# A helical minibinder against bacterial shikimate kinase

The starting design is a 66-residue minibinder that lays its second helix across the surface of bacterial shikimate kinase.

Target sequence: MSRGAIQNIALTGFMAVGKSAVGRALARKLRRRFVDLDRLIEKAEGMRVRDIFSQKGESYFRQLEKKALAAVLQQEGQVIATGGGVVMDEQNLKMLREKSLLVCLTASPDVLVKRAGNGAKRPLLKGLDRKGRVEELLKQREKNYAQAHAIIDTSQLTVEQIVEKIIHLLNVEK

Starting binder: SPPMTKEQLLAEMAKVKARMDEIVAKFKAAGEDMSEEEEKEYDKLFEYYNILAIRLKVLEAELAAQ

A model of the two together, with the target as the first chain:
């Protein structure tokens, strides 16, 4: 079993695309450690991410996110679920590309709206035109998501199918 | 309780890393899989190590800003 020399796998992509579920299943299949970056930030700060945003601001959260990412990427052999906005910082994108196989999970706007649910849990998607808001955010982020090493459209795939596609990528990239 | 100093964080990280390395070395030498209990211990240590590493980077940034 070769754990210490194995490249990190990082998952990015829009909210509600299933990064944590896919990441957890992938880590289990590969017998690698799973890291949810937002969860680690919460434990390190003793605060929920939404409370960090409301009490300390987005700029504070983005700096904390950058530091957390840098700390986690000092280790190898992980499957890392990252927040959907993490790659919008160019230094974060560079670190992820250099220290991991960066995989972007995406889905159609219709699928993302459906997976996001009623919108009460997703402040960025509140309002009458949730699909339009999703499309706007995806357009804003598409250039940075395109810089991932691979992009997987999850719209018609199960978690297991997505995991198998990522494992296939690892075998090719050897 | 008061936040850890940089020296306390580094010392705690070293202790956690040493324990993680000890667990890995035991199973690497034996060629056996970890027990369920040892896997749970290792996973907790790994998460704790990452938490400490984040706190260290935050502290280092705060010190550099002074």

At one end of this helix, binder Y42 and F46 meet the target's loop residue R33, and F46 also reaches target V35, Q75 and Q78. In the middle, binder E47, N50, I51 and I54 face the target helix bearing L40, K43 and A44. At the other end, binder K57, V58 and A61 rest against target K67.

All structures and effects here are computed, not measured, and reflect how favorable each modelled interface looks. Each candidate is built on, and compared with, the best design so far, called the template.

## K57→E + V58→E

Q: What do two glutamates near the end of helix 2 do?

A: They are predicted to diminish binding, so the template stays. Position 57 keeps target A71 but loses K67 and A70, while position 58 only grazes K67. Neither glutamate forms a salt bridge with that lysine, which suggests that packing is given up for little return.

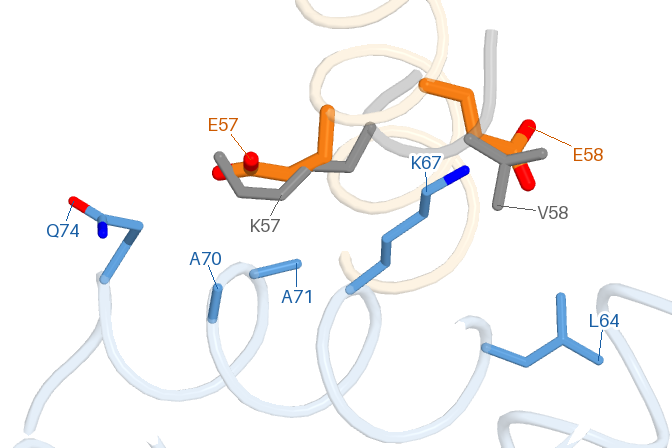
K57→E + V58→E near target K67, A70 and A71, with old side chains gray, new ones orange and target residues blue. Only one of the repeated predictions is pictured each time, with dashes for its possible hydrogen bonds; the description keeps to bonds found in a majority of the models.

## F46→L + I51→F

Q: How does helix 2 fare with leucine at 46 and phenylalanine at 51?

A: Predicted binding diminishes sharply, and the pair is dropped. In the template, F46 lies against target R33, V35, Q75 and Q78, and I51 against target K43 and A44. The candidate cannot be placed reliably, so its contacts are unknown. Either the lost ring at 46 or the added bulk at 51 could be responsible.

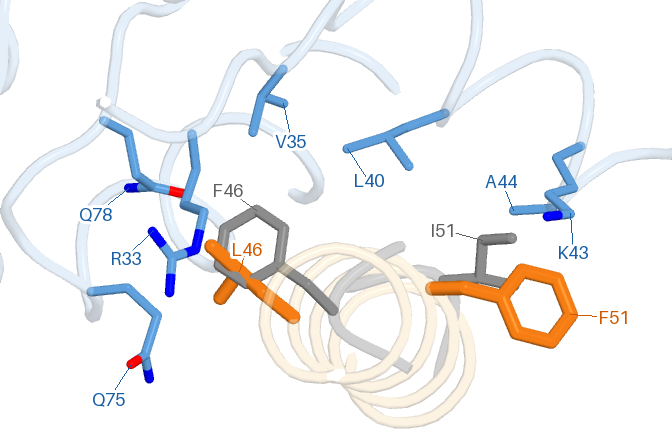
F46→L + I51→F, shown with target R33, V35, K43 and A44.

## F46→E

Q: What happens when position 46 alone becomes glutamate?

A: This is predicted to diminish binding greatly, and F46 stays. No dependable bound arrangement emerges. Although glutamate could in principle pair with target R33, the site appears to prefer a broad ring that covers both the arginine and the nonpolar target V35.

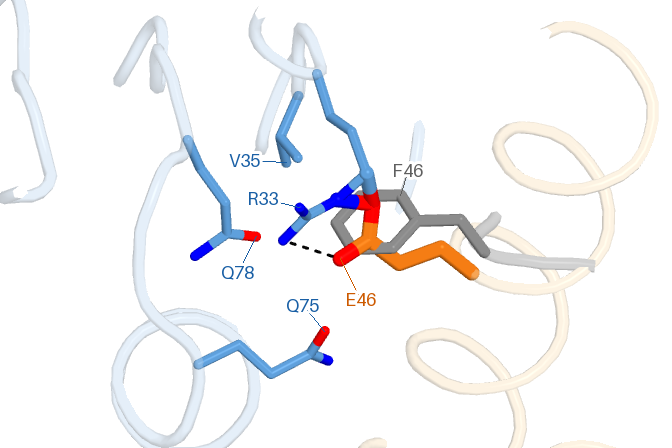
F46→E beside target R33, V35, Q75 and Q78.

## I54→F

Q: What follows from an aromatic ring at position 54 of helix 2?

A: The replacement is predicted to boost binding, and this candidate becomes the template. Isoleucine touches target L40, A44 and A68, whereas phenylalanine reaches I41, A44, L64, K67 and A68. The larger side chain probably fills the mostly nonpolar space between two target helices more completely.

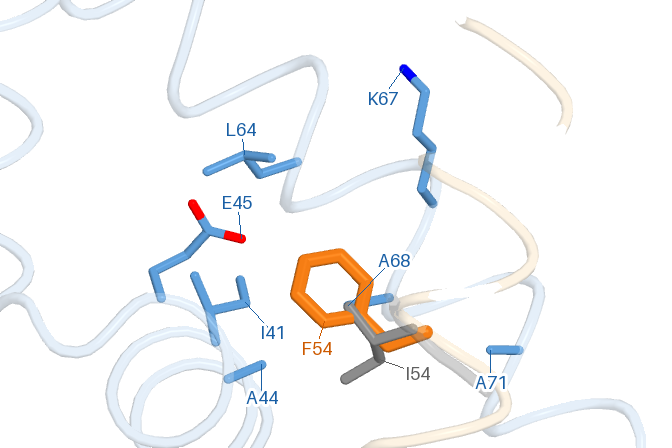
I54→F among target I41, A44, L64, K67 and A68.

## A14→K + Y42→D + I51→L + K57→T

Q: How do one replacement in helix 1 and three in helix 2 add up?

A: Together they boost predicted binding, and all four enter the template. D42 forms a salt bridge with target R33, where tyrosine simply rested against it. L51 keeps target L40 and A44, T57 retains only target K67, and K14 has no lasting contact.

Elsewhere, binder M20 gains packing and a backbone hydrogen bond with target R33, F46 adds target F34, and R55 loses its hydrogen bond to target A44. A closer fit around R33 is a plausible cause, though no replacement is isolated.

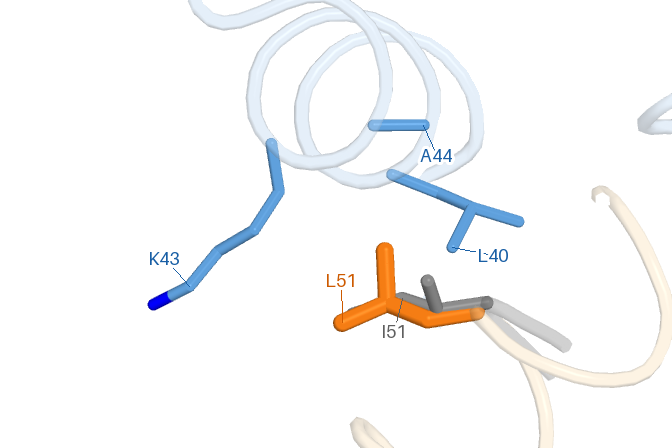
I51→L next to target L40, K43 and A44.

## V24→K + V58→K

Q: What comes of exchanging a valine in each helix for lysine?

A: Binding is predicted to diminish, so both valines remain. K58 keeps the contact with target K67 and adds a salt bridge to target E45, while position 24 loses its faint touch on target R33. These contacts do not readily explain the result, but a new salt bridge clearly guarantees no gain.

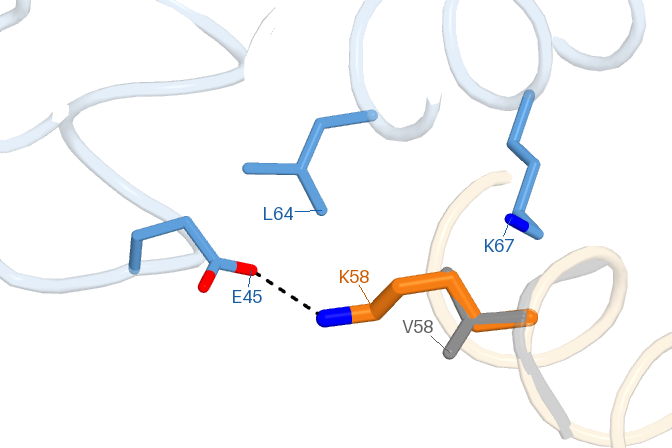
V58→K with target E45, L64 and K67.

## D42→Y + F54→I

Q: What if positions 42 and 54 return to their starting residues?

A: The reversal is predicted to diminish binding severely and is discarded. It removes the aspartate that pairs with target R33 and the ring that spans two target helices, and the binder's placement becomes uncertain. Weakening two separate anchors at once may explain the size of the drop.

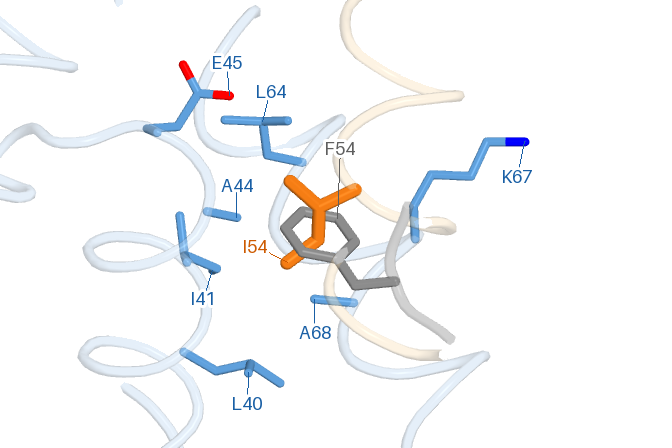
F54→I amid target L40, I41, A44, L64, K67 and A68.

## K15→Q + D42→F + L51→I + T57→K

Q: How do glutamine at 15 and phenylalanine at 42 combine with the original residues at 51 and 57?

A: The set diminishes predicted binding, leaving the template unchanged. Q15 stays clear of the target, I51 touches the same residues as leucine, and K57 regains target A70 and A71. F42 leans on target R33 without a salt bridge, although binder D43 supplies one. Binder M20 releases R33 and F46 loses target F34, so this region may account for the decline.

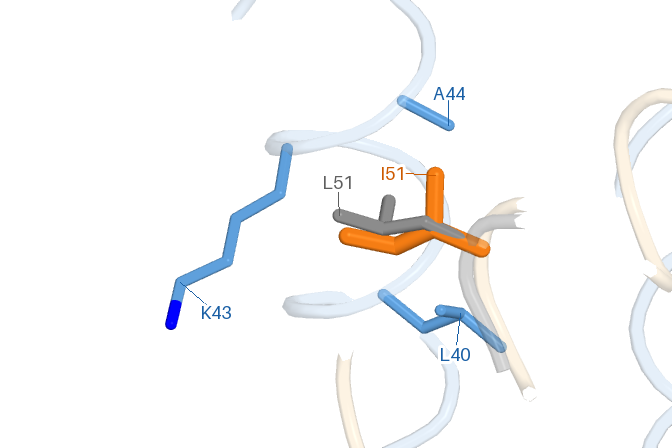
L51→I facing target L40, K43 and A44.

## V24→Y + A61→Q

Q: What is the effect of larger side chains at 24 in helix 1 and 61 in helix 2?

A: They are predicted to diminish binding, and neither is kept. Y24 only brushes target R33, as valine does. Q61 adds a hydrogen bond to the existing contact with target K67, and binder E39 gains a salt bridge to target R28. These apparent gains leave the outcome unexplained.

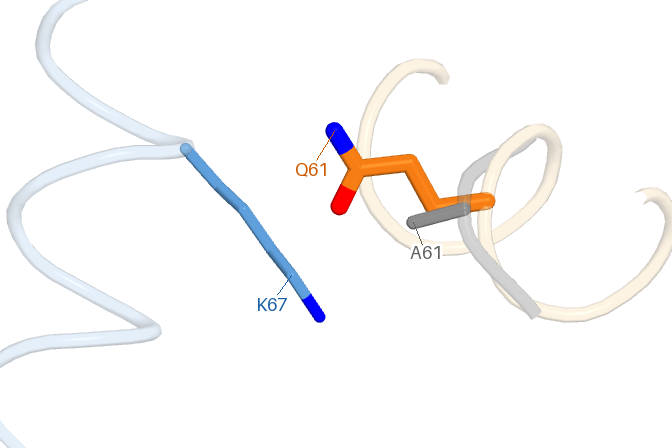
A61→Q alongside target K67.

## Y49→N

Q: How does asparagine compare with tyrosine midway along helix 2?

A: Predicted binding diminishes, so Y49 stays. The tyrosine lies against Q75 in a target loop, while asparagine hydrogen-bonds to it instead. Binder M20 also loses its backbone hydrogen bond to target R33. The ring's broad surface seems worth more than a small polar contact that must compete with water.

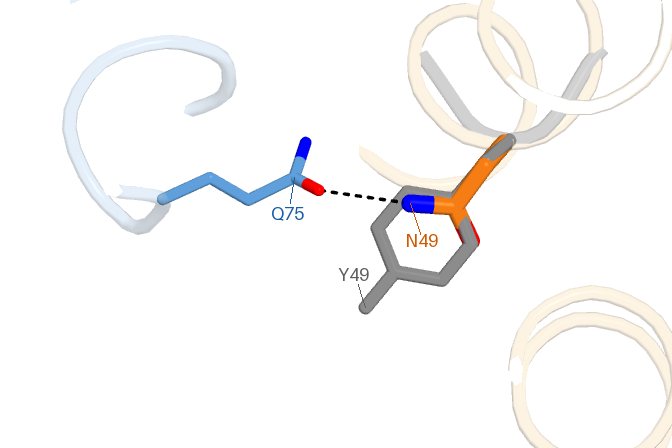
Y49→N beside target Q75.

## M20→Q + E47→V

Q: What results from glutamine at 20 in helix 1 and valine at 47 in helix 2?

A: The pair is predicted to diminish binding steeply and is set aside. Q20 hardly reaches target R33, losing both packing and the backbone hydrogen bond. V47 gives up the salt bridge to target K43 and merely skims target L40 and K43. Both sites loosen, so either could drive the loss.

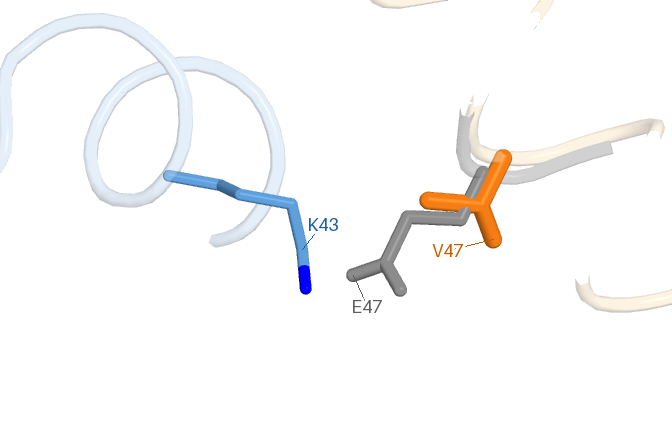
E47→V near target K43.

## E47→M + L51→I

Q: What about methionine at 47, with isoleucine one helical turn away?

A: This candidate is predicted to boost binding and becomes the template. M47 trades the salt bridge for packing against target R39, L40 and K43, while I51 adds K43 to its contacts with target L40 and A44. Binder E39 pairs with target R28 and R55 regains its hydrogen bond to target A44, though F54 loses target I41.

Long, flexible methionine may suit the hydrocarbon stems of arginine and lysine in a way that short valine cannot. Its share of the gain is not separated from that of I51.

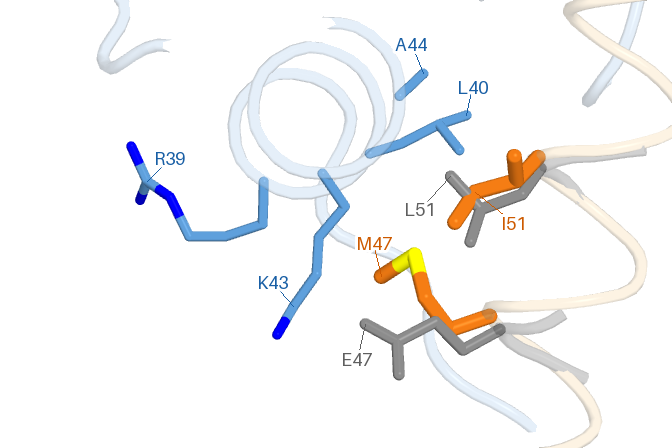
E47→M + L51→I against target R39, L40, K43 and A44.

## R55→A

Q: What does trimming position 55 of helix 2 to alanine do?

A: Predicted binding is essentially unchanged, and the template keeps R55. Alanine loses the hydrogen bond to the backbone of target A44. Binder I51 also leaves A44, while F54 regains target I41. The arginine's bond therefore appears dispensable.

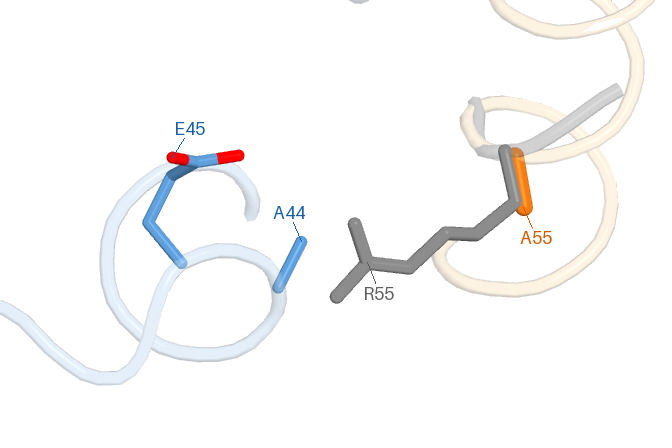
R55→A with target A44 and E45.

## F54→I + R55→F

Q: What if the phenylalanine moves one position along, leaving isoleucine at 54?

A: The move is predicted to diminish binding and is not adopted. I54 touches target L40 and A68 but misses A44, L64 and K67, and F55 finds no stable partner. Binder T57 and V58 also lose target K67. Since position 55 tolerates alanine, losing the ring at 54 is the likelier cause.

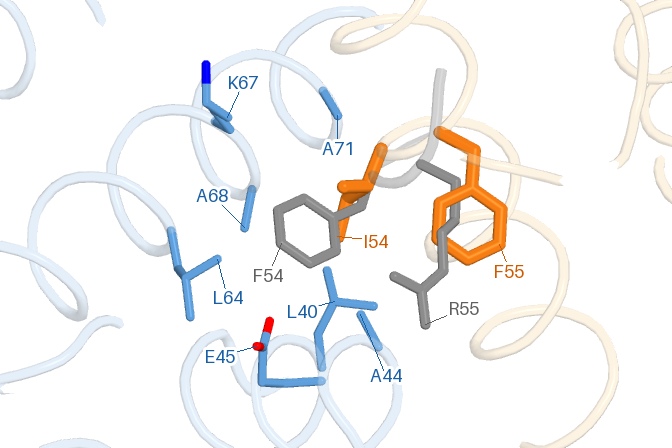
F54→I + R55→F near target L40, A44, L64, K67 and A68.

## D33→P + E39→A + D42→Y + T57→V

Q: How does the binder respond when three acidic residues turn neutral and 57 becomes valine?

A: Its predicted binding diminishes, and the template stands. The binder's loop residue D33 and helical E39 and D42 lose their salt bridges to target R31, R28 and R33, respectively. Y42 still touches target R33, but binder M20 lets go of it. V57 adds target A71. Lost charge pairing is a reasonable explanation, although the four effects cannot be separated.

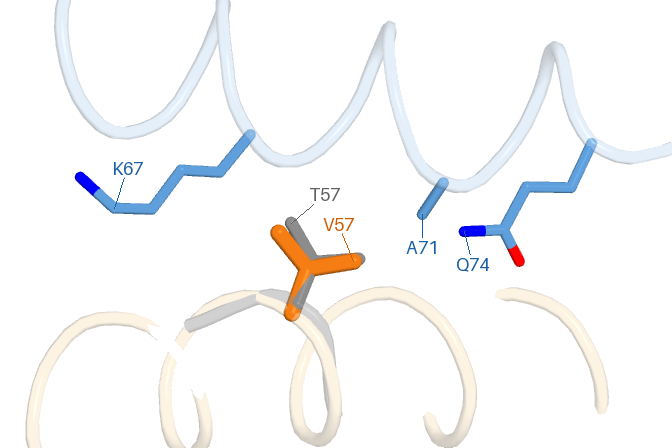
T57→V beside target K67, A71 and Q74.

## N50→R + R55→H

Q: What do arginine at 50 and histidine at 55 bring to helix 2?

A: They are predicted to diminish binding greatly, so neither is retained. R50 stays against target L40, but its hydrogen bond goes to target Q78 in place of Q75. H55 touches target A44 without the backbone bond. Binder M20 loses target R33, and F46 loses target F34. Given the tolerance for alanine at 55, the bulky R50 is the stronger suspect.

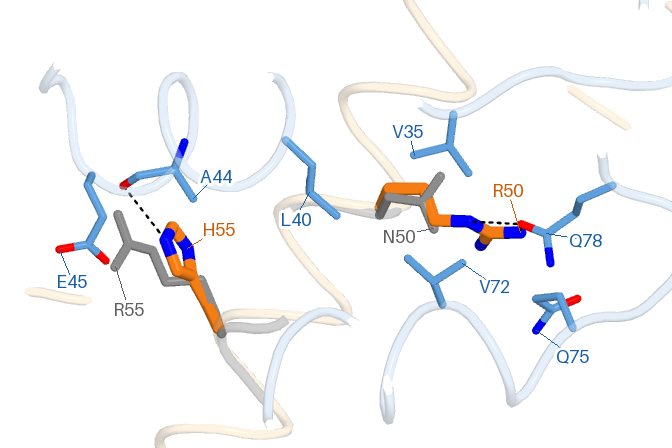
N50→R + R55→H with target L40, A44, Q75 and Q78.

## The resulting design and what the target favors

The best design is the template formed by E47→M + L51→I, and it is predicted to bind far better than the start, with a confidently modelled interface. Its net replacements are A14→K + Y42→D + E47→M + I54→F + K57→T, since position 51 returns to isoleucine.

Final binder: SPPMTKEQLLAEMKKVKARMDEIVAKFKAAGEDMSEEEEKEDDKLFMYYNILAFRLTVLEAELAAQ

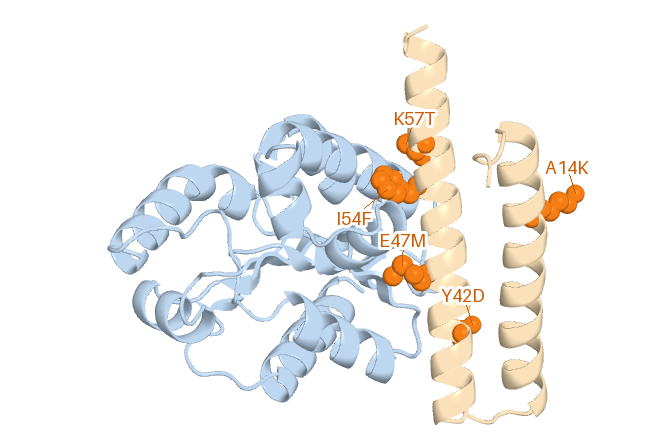
The whole final complex, with the target pale blue, the binder pale orange and side chains that differ from the start as orange spheres.

The predictions favor a helix with aromatic anchors at 46, over target R33 and V35, and at 54, between the target helices bearing A44 and A68. Between these anchors, they favor a long nonpolar side chain at 47, isoleucine or leucine at 51, and tyrosine at 49 and compact asparagine at 50 beside target Q75. Acidic residues at binder 33, 39 and 42 complement the target's arginines, with binder M20 supporting the contact at target R33, although this evidence comes from combined replacements.

The same predictions argue against removing the rings at 46, 49 or 54, and less directly against a short side chain at 47, a bulky one at 50 or a charge at 58. Position 55 can do without its arginine. An extra hydrogen bond or salt bridge at the rim is not enough to predict a gain, so preserving the central packing comes first.